Design review of an antibody Fv against a HicA family toxin

The target is a bacterial HicA family toxin from a type II toxin-antitoxin system: MSEFLELKRNEFEAFLLRFSRPGSLKFRNNKWVGLNREGKPFTVHVKHGSTRKYPPPLIKAVAKDLKVSLEEFQEWHKNL

The starting Fv, numbered sequentially along each chain, is: VH: QVQLQESGPGLVKPSETLSLTCTVSGFSIRKYAWHWVRQAPGKGLEWLGVIEDPERTNYNTPFTSRLTISVDTSKNQFSLKLSSVTAADTAVYYCARLAEMALDHWGQGTLVTVSS VL: EIVLTQSPDFQSVTPKEKVTITCRASQSIYDDLHWYQQKPDQSPKLLIKHATTLQSGIPSRFSGSGSGTDFTLTINSLEAEDAATYYCQQSGSATWTFGQGTKLEIK

Predicted starting complex, target first:
């Protein structure tokens, strides 16, 4: 049984870019904001912009907001 | 350590297609988004567009019908094609990397002159 | 389209003086405003991101302030190497734009 994986900062940004609508992703007031694939707004609060790693519980919660399945995440991550 | 280098013909005839390649060293091209920006001689910077992954691009409005940005992951390169060029497309063309929503690394630029 | 208007277009300044460059956006862009330096015959170089955050490796004499529509780049004690053209750039919409540039020369 596979799980969501930890991402480095640049990988987390790439994950948000890949699964948000093109051009919608912004970083404002220490939060990522954008539109998910269904056109609905999402917000990701990240306390530290200098955080090097983003833990699996956070990735799982963000994937839910982005409407990204574990299978889609795994396929994307394999090609990273 | 990240290095970007533009390459391509420096002279292009009017009505033809301008084609440039940016070669990326030091990082996998798949981990970032990539931009093209140009600067006409003596003028300011003009954003052309971005490629976020092989199937996802966003172009500046005046260029939507003429511009194609693409990526070749096997060569760690991304490219620009601008069709139907005129003298107004003469510029220095820069490739740049997106990180934290800003362009933190730029190539050294390549001048493309559109002239008969 | 979001228009960025810089002021002044050109400034001739004395070393060690304080320099202020402004950038005004035609609509609110929150803190989605970035500053670049371009020396003659060189590529642009990122100075400030998200209006106020100094890019790694940039001297602390550079600072940025503002939000919404009005932004300022400040050089607290100008050095000769700071002679360049400065651009603001917004990422607040899907279509990015640059200001027209501000050229600084040394007296």
């Amino acid at each position: 049984m596979s799980e969501f994986l930890e991402l480095k900062r640049n990988e987390f940004e790439a994950f948000l870019l890949r699964f948000s609508r093109p051009g919608s992703l912004k970083f404002r007031n220490n939060k990522w904001v954008g539109l998910n694939r269904e056109g609905k707004p999402f917000t990701v609060h990240v306390k530290h912009g200098s955080t090097r790693k983003y833990p699996p519980p956070l990735i799982k919660a963000v994937a839910k907001d982005l409407k990204v399945s574990l299978e889609e995440f795994q396929e994307w991550h394999k090609n990273l | 350590q990240v290095q970007l280098q533009e390459s391509g013909p420096g002279l292009v005839k009017p009505s033809e297609t301008l084609s440039l390649t940016c070669t990326v060293s030091g990082f996998s091209i798949r981990k970032y988004a990539w931009h093209w920006v140009r600067q006409a001689p003596g003028k300011g910077l003009e954003w052309l567009g971005v490629i976020e992954d092989p199937e996802r691009t966003n172009y500046n409005t005046p260029f939507t019908s003429r511009l194609t940005i693409s990526v070749d992951t096997s060569k760690n390169q991304f490219s620009l094609k601008l069709s139907s060029v005129t003298a107004a497309d003469t510029a220095v063309y820069y490739c740049a990397r997106l990180a934290e929503m800003a362009l933190d690394h730029w190539g050294q630029g390549t001048l493309v002159t559109v002239s008969s | 389209e979001i228009v960025l208007t810089q002021s002044p277009d050109f400034q001739s300044v004395t070393p060690k003086e304080k320099v202020t460059i402004t950038c005004r956006a035609s609509q609110s862009i929150y803190d989605d405003l970035h500053w670049y330096q371009q020396k003659p015959d060189q590529s642009p170089k990122l100075l400030i991101k998200h209006a106020t955050t100094l890019q790694s490796g940039i001297p602390s004499r550079f600072s940025g302030s503002g939000s919404g529509t009005d932004f300022t780049l400040t050089i607290n004690s100008l050095e000769a190497e700071d002679a360049a053209t400065y651009y603001c750039q917004q990422s607040g919409s899907a279509t990015w734009t640059f200001g027209q540039g501000t050229k600084l020369e040394i007296k």

All structures and outcomes described here are computed predictions, and none is an experimental measurement.

The first candidate makes the substitution light D32R in CDR-L1, where the aspartate lies against target R28 and forms a salt bridge with it. Predicted affinity is far lower, and the starting design remains the current lead. No reliable pose emerges. The likely cause is the charge reversal, which replaces an attractive pair with neighbouring arginines that repel each other.

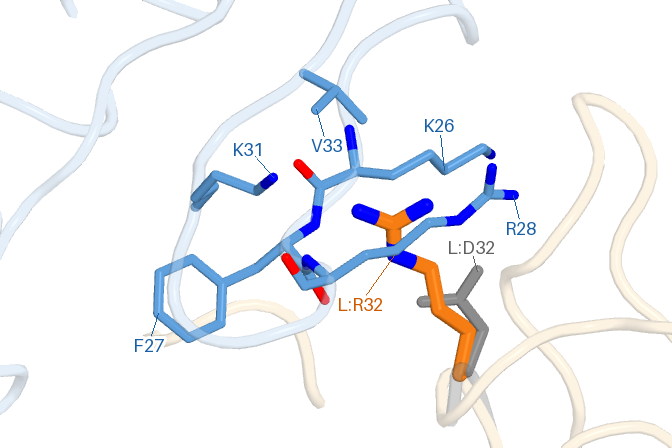
Light D32R is overlaid on the earlier pose near target K26, F27 and R28, with the old side chain gray, the new one orange and the target blue. Here and below, any dashes link polar atoms that lie close in one sampled model; the text follows the consensus of the predictions, so the two can differ.

Light D31Q changes the adjacent aspartate, which only grazes target F27, R28 and N29. This candidate is predicted to bind better and becomes the current lead. The glutamine makes only faint contact with target N29, so the contacts do not explain the gain. A negative charge appears dispensable here in this setting.

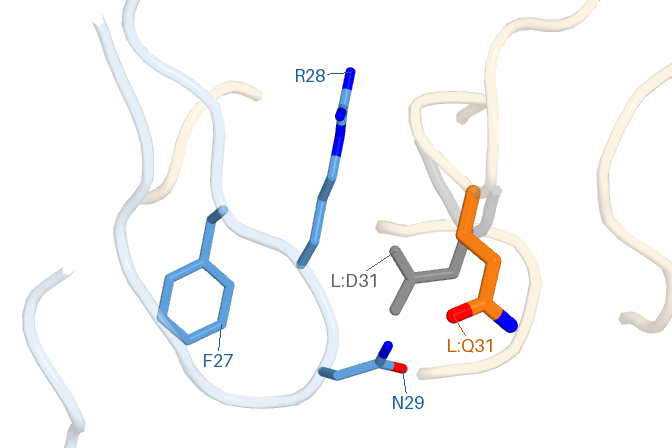
Light D31Q is shown with target F27, R28 and N29.

The next candidate combines heavy E52Y in CDR-H2 with the reversion light Q31D. Heavy E52 rests against target L17, and light Q31 brushes target N29. The pair comes out far behind in the prediction and is dropped. Its placement on the target is uncertain. Undoing the earlier gain may contribute, and the bulky tyrosine may fit poorly in this sequence context.

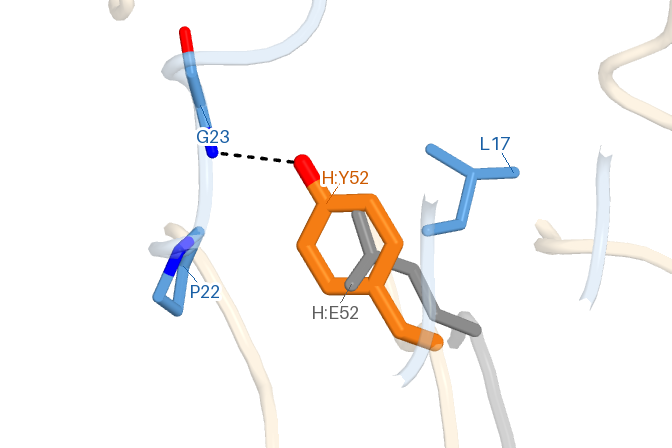
Heavy E52Y is shown with target L17, P22 and G23.

Light Q31D is then paired with light S93D in CDR-L3. Both existing residues make marginal contact, the glutamine with target N29 and the serine with target G23 and K26. Predicted affinity is essentially unchanged, so the current lead stays. Light D31 hydrogen bonds to the backbone of target N29, and light D93 makes a backbone hydrogen bond to target K26. These may simply offset whatever the glutamine offers.

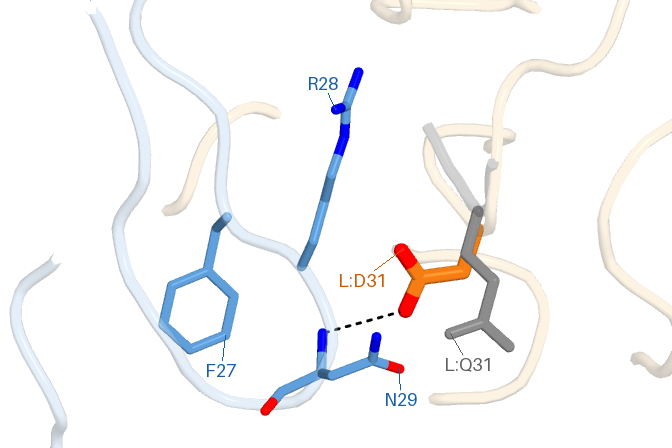
Light Q31D appears beside target F27, R28 and N29.

Heavy L98K alters a CDR-H3 leucine that lightly contacts target E13 and L17. The substitution is predicted to diminish binding sharply and is not kept. There is no dependable pose to inspect. Although target E13 offers an opposite charge, the lysine probably pays too much for shedding water beside the hydrophobic target L17.

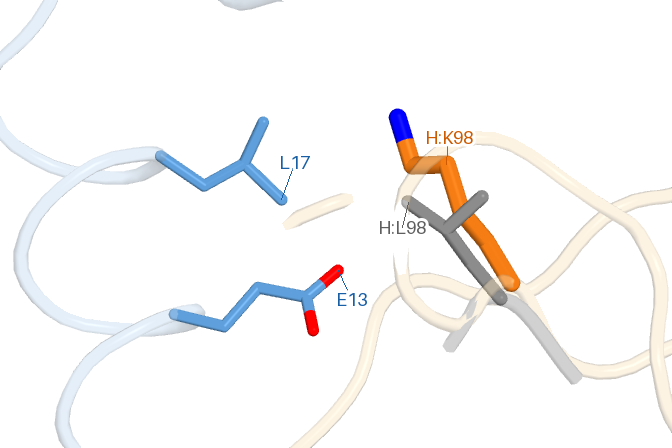
Heavy L98K is shown with target E13 and L17.

Heavy K31L and heavy E52Y come next. The CDR-H1 lysine lies against target E11 and L80 and forms a salt bridge with the former, while the glutamate contacts target L17. Predicted affinity increases, and both substitutions join light Q31 in the current lead.

Heavy L31 keeps the contacts with target E11 and L80 without the salt bridge. Heavy Y52 spans target L17 and P22 and hydrogen bonds to the backbone of target G23. Elsewhere, heavy M101 loses its backbone hydrogen bond to target E13, and heavy E100 comes close to that like-charged residue. Better nonpolar packing plausibly outweighs these costs. Given the earlier result with heavy E52Y, the tyrosine seems to depend on its context, and the credit belongs to the pair.

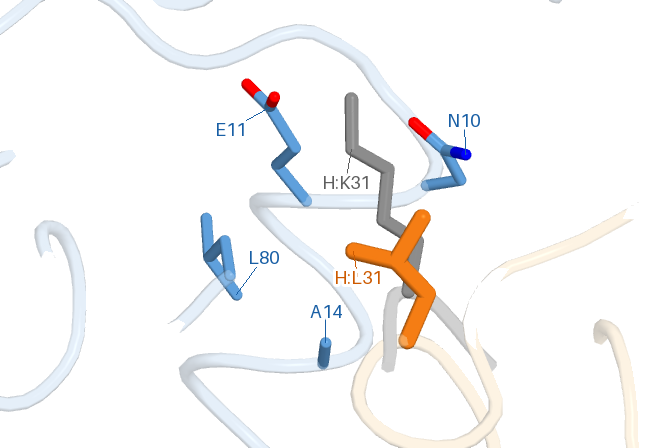
Heavy K31L is shown among target N10, E11, A14 and L80.

Another candidate carries heavy R30D and light S91T. Heavy R30 sits against target N79 and L80 and hydrogen bonds to the backbone of N79, while light S91 makes a backbone hydrogen bond to target K26. It is predicted to bind much worse and is set aside, with no trustworthy pose. Aspartate may be too short to replace the arginine, or the branched threonine may crowd CDR-L3.

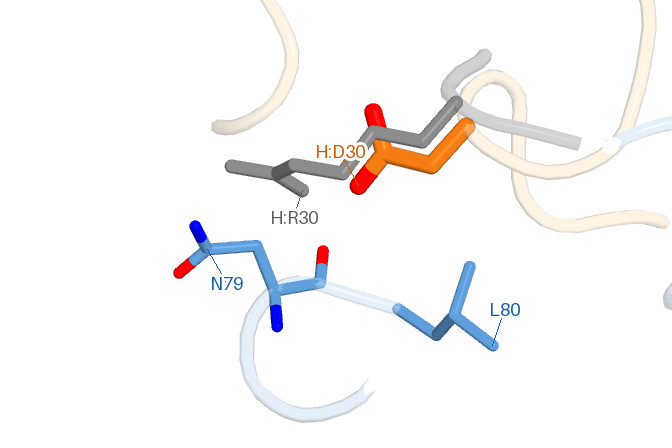
Heavy R30D appears beside target N79 and L80.

Heavy Y52D and heavy E100V replace the tyrosine that meets target L17, P22 and G23, and a glutamate that forms a salt bridge with target R9 while sitting near target E13. Predicted affinity decreases steeply, and the current lead stands. The complex is too uncertain to read. Any relief of repulsion from target E13 is presumably outweighed by losing the ring, the salt bridge or both.

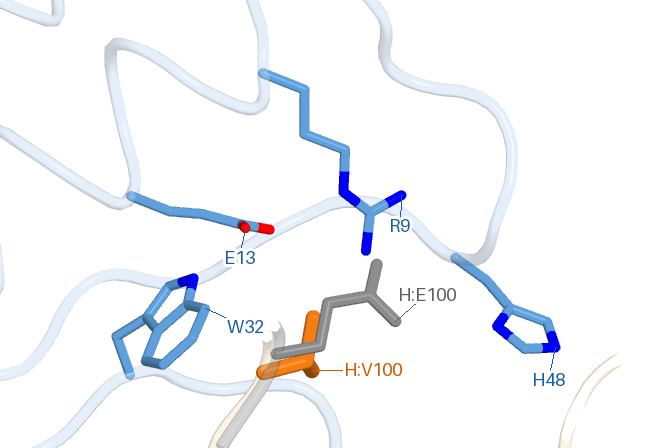
Heavy E100V is shown with target R9, E13, W32 and H48.

In CDR-H1, heavy F27Y is combined with heavy L31R. The phenylalanine just reaches target N10, and the leucine rests on target E11 and L80. This candidate comes out far behind in the prediction and is discarded. It has no convincing pose, although arginine could in principle pair with target E11. A charged group may suit the surface at target L80 poorly, or the added hydroxyl at heavy position 27 may disturb the loop.

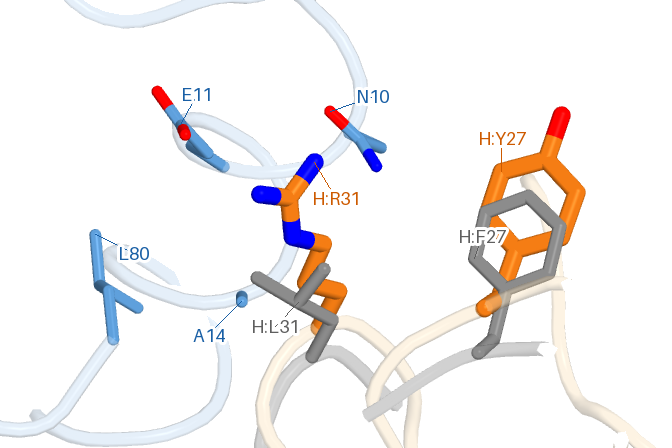
Heavy L31R and F27Y are shown with target N10, E11, A14 and L80.

Heavy L31D changes the same leucine beside target E11 and L80, together with light S93G at the serine that skims target G23 and K26. Predicted affinity is much lower, and neither is retained. No clear binding arrangement results. The aspartate could repel target E11, and glycine could make CDR-L3 too flexible.

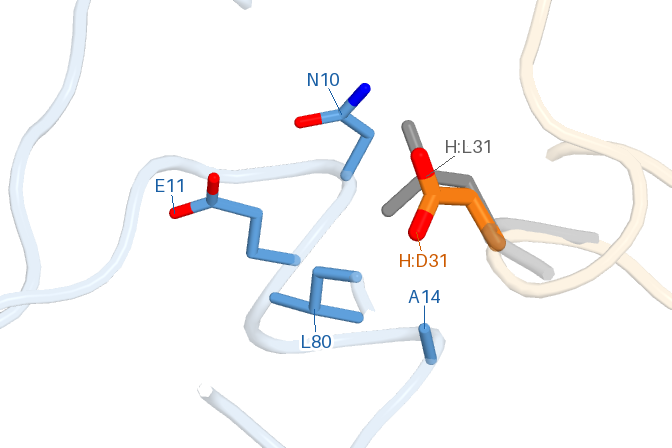
Heavy L31D is overlaid on the earlier pose near target N10, E11, A14 and L80.

Heavy Y52H and light D32Q affect separate patches, the tyrosine's contact with target L17, P22 and G23 and the aspartate's salt bridge with target R28. Together they are predicted to diminish binding greatly, leaving the current lead in place. New contacts cannot be assigned with confidence. Histidine is smaller and more polar than tyrosine, and glutamine cannot form a salt bridge, so either could be responsible.

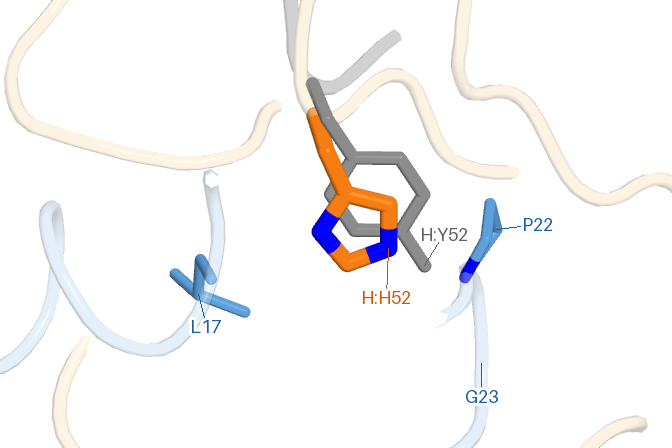
Heavy Y52H is shown with target L17, P22 and G23.

Light Q31D and light S93D return, now alongside heavy L31 and Y52. As before, the glutamine only brushes target N29, and the serine target G23 and K26. The pair is predicted to boost binding, and this candidate becomes the current lead.

Light D31 again hydrogen bonds to the backbone of target N29, and light D93 again makes a backbone hydrogen bond to target K26. This time light G92 also gains a backbone hydrogen bond to target R28. The same pair is neutral in the earlier background, which suggests that the heavy chain changes help the light loops settle along this target strand.

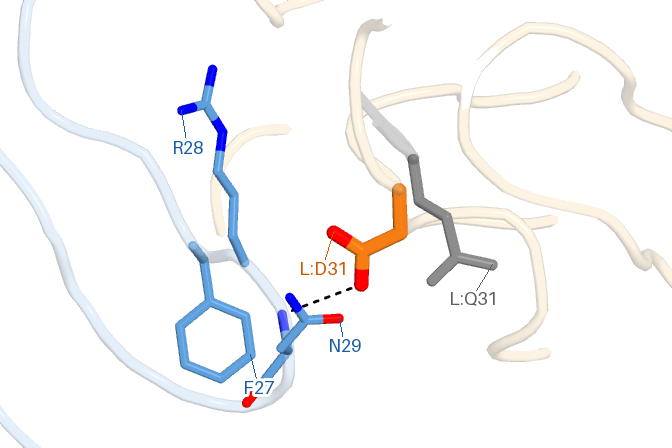
Light Q31D is shown with target F27, R28 and N29.

Heavy D53T and heavy R56E both fall in CDR-H2. The aspartate forms a salt bridge with target R18. The arginine lies along target R18 and P22, close to the former's like charge, and hydrogen bonds to the backbone of target L17, R18 and S20. Predicted affinity decreases markedly, and the pair is dropped.

Heavy T53 scarcely reaches target R18, and heavy E56 keeps only the contact with target P22. The arginine probably donates hydrogen bonds to backbone carbonyls at the end of a target helix, which glutamate cannot do. The lost salt bridge may matter as well.

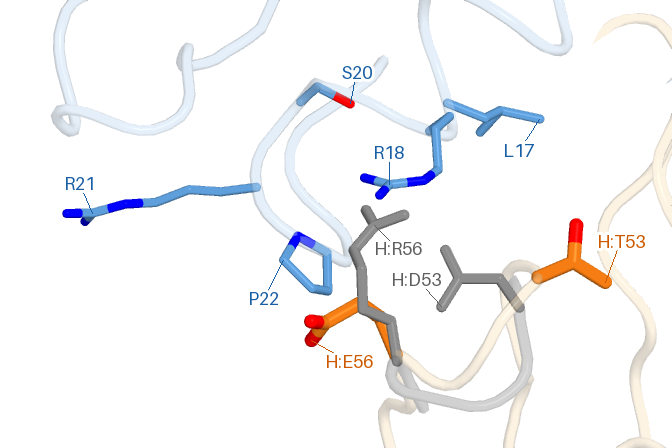
Heavy R56E and D53T are shown with target L17, R18, S20 and P22.

Heavy D53W and light D93Y put aromatic rings in place of aspartates, the first paired with target R18 and the second making a backbone hydrogen bond to target K26. The candidate is predicted to bind worse and is not adopted. Heavy W53 leans on target N79, the salt bridge is gone, and heavy R56 loses its hydrogen bond to the backbone of target L17. Light Y93 keeps the backbone bond, so the heavy substitution is the likelier cause, though it is not tested alone.

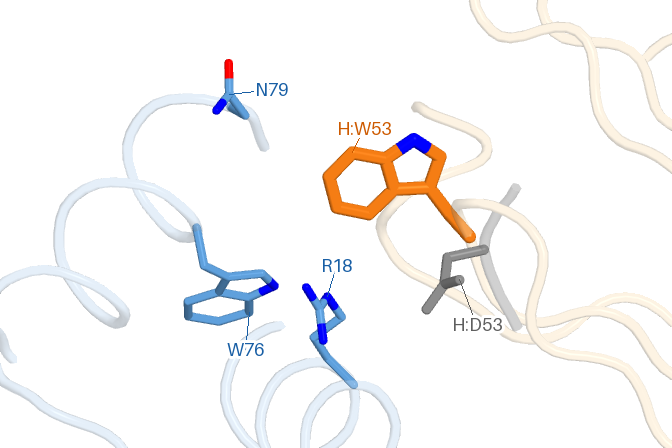
Heavy D53W appears with target R18, W76 and N79.

Heavy L31N and heavy Y32G change neighbours in CDR-H1. In the current lead the leucine contacts target L80, while the tyrosine lies against target N10 and hydrogen bonds to it. Predicted affinity is far lower, so both old residues stay. The pose is unresolved. Glycine removes the whole side chain and asparagine makes a nonpolar contact polar, which together probably weaken the loop's fit.

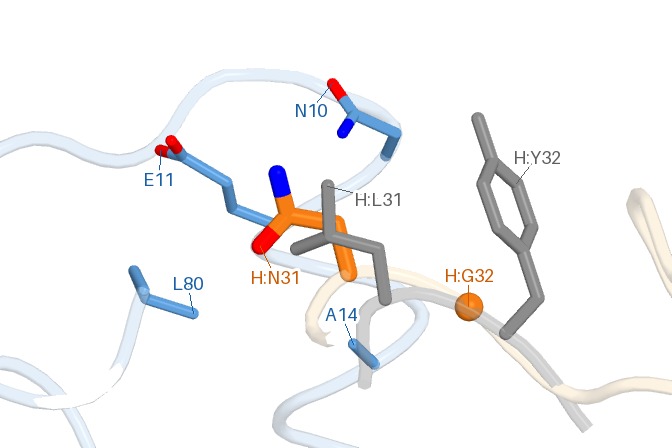
Heavy L31N and Y32G are shown with target N10, E11, A14 and L80.

Heavy Y52I is tried with light D31L. The tyrosine covers target L17 and P22 and bonds to the backbone of target G23, while the aspartate bonds to the backbone of target N29. The combination comes out far behind in the prediction and is not carried forward. No reliable complex is modelled. Neither new side chain can hydrogen bond, so hydrophobic bulk may be insufficient at one or both sites.

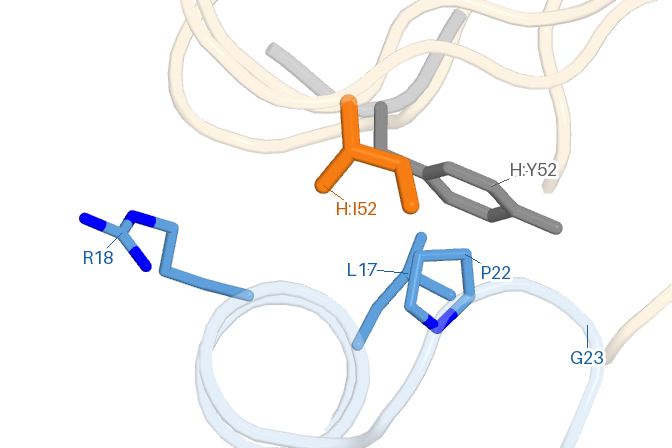
Heavy Y52I is shown with target L17, R18, P22 and G23.

Heavy Y52F removes the hydroxyl from the residue that meets target L17, P22 and G23, and the accompanying heavy R56E replaces the arginine bonded to the backbone of target L17, R18 and S20. This candidate is predicted to bind much worse, and the current lead holds. With no credible pose, lost hydrogen bonds to the target backbone are only a likely explanation. Heavy R56E also features in an earlier large loss, so the value of the hydroxyl alone remains open.

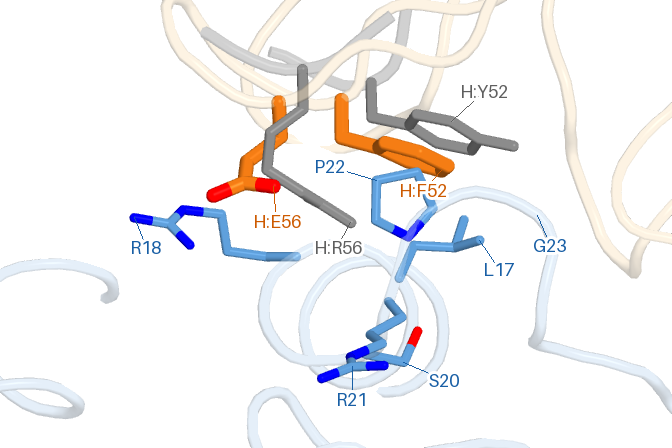
Heavy R56E and Y52F are shown with target L17, R18, S20, P22 and G23.

The best design overall carries heavy K31L, heavy E52Y and light S93D, with light position 31 back at its original aspartate. It has a confidently modelled interface and is predicted to bind far better than the starting Fv.

Its sequence is: VH: QVQLQESGPGLVKPSETLSLTCTVSGFSIRLYAWHWVRQAPGKGLEWLGVIYDPERTNYNTPFTSRLTISVDTSKNQFSLKLSSVTAADTAVYYCARLAEMALDHWGQGTLVTVSS VL: EIVLTQSPDFQSVTPKEKVTITCRASQSIYDDLHWYQQKPDQSPKLLIKHATTLQSGIPSRFSGSGSGTDFTLTINSLEAEDAATYYCQQSGDATWTFGQGTKLEIK

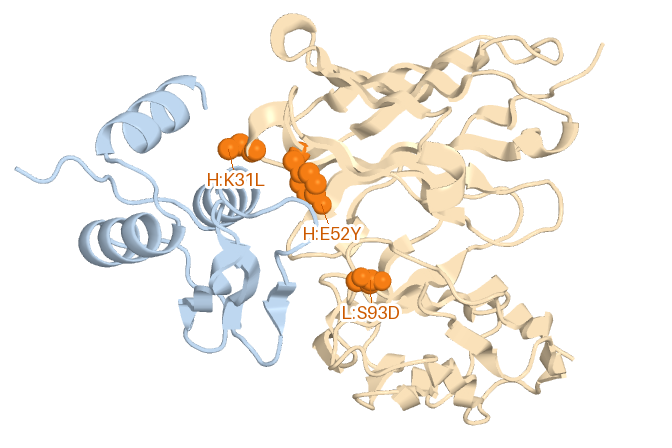
The whole final complex shows the target in pale blue and the binder in pale orange, with side chains that differ from the start as orange spheres.

The predictions favor nonpolar contact around target L17 and P22, supplied by heavy Y52 and, at L17, by heavy L98. The tyrosine also hydrogen bonds to the backbone of target G23, and it fares well only in candidates with heavy L31, whose nonpolar side chain meets target L80. These are best kept together. Nearby, the predictions favor long hydrogen bond donors, with heavy R56 at the backbone of target L17, R18 and S20 and heavy R30 at target N79. Heavy Y32 adds a polar aromatic contact at target N10, and heavy M101 a hydrophobic one at target L25 and W32.

The target's arginines are matched by acidic side chains, with light D32 at target R28, heavy D53 at target R18 and heavy E100 at target R9. Only the first of these pairings is probed by a lone substitution. Along target K26 to N29, the favored design uses backbone hydrogen bonds from light S91, G92 and D93, bonds from light D31 and H50 to the target backbone, and the ring of light Y30 against target R28. Light position 31 accepts glutamine or aspartate, depending on context.

The clearest things to avoid are positive charges at light position 32 and heavy position 98. On the weaker evidence of paired substitutions, the predictions also disfavor acidic replacements for heavy R30 and R56, polar or charged replacements for heavy L31, loss of the salt bridges at heavy D53 and E100, and smaller side chains at heavy Y32 and Y52. A nearby like charge is not sufficient reason to replace a residue that also supplies hydrogen bonds or a salt bridge.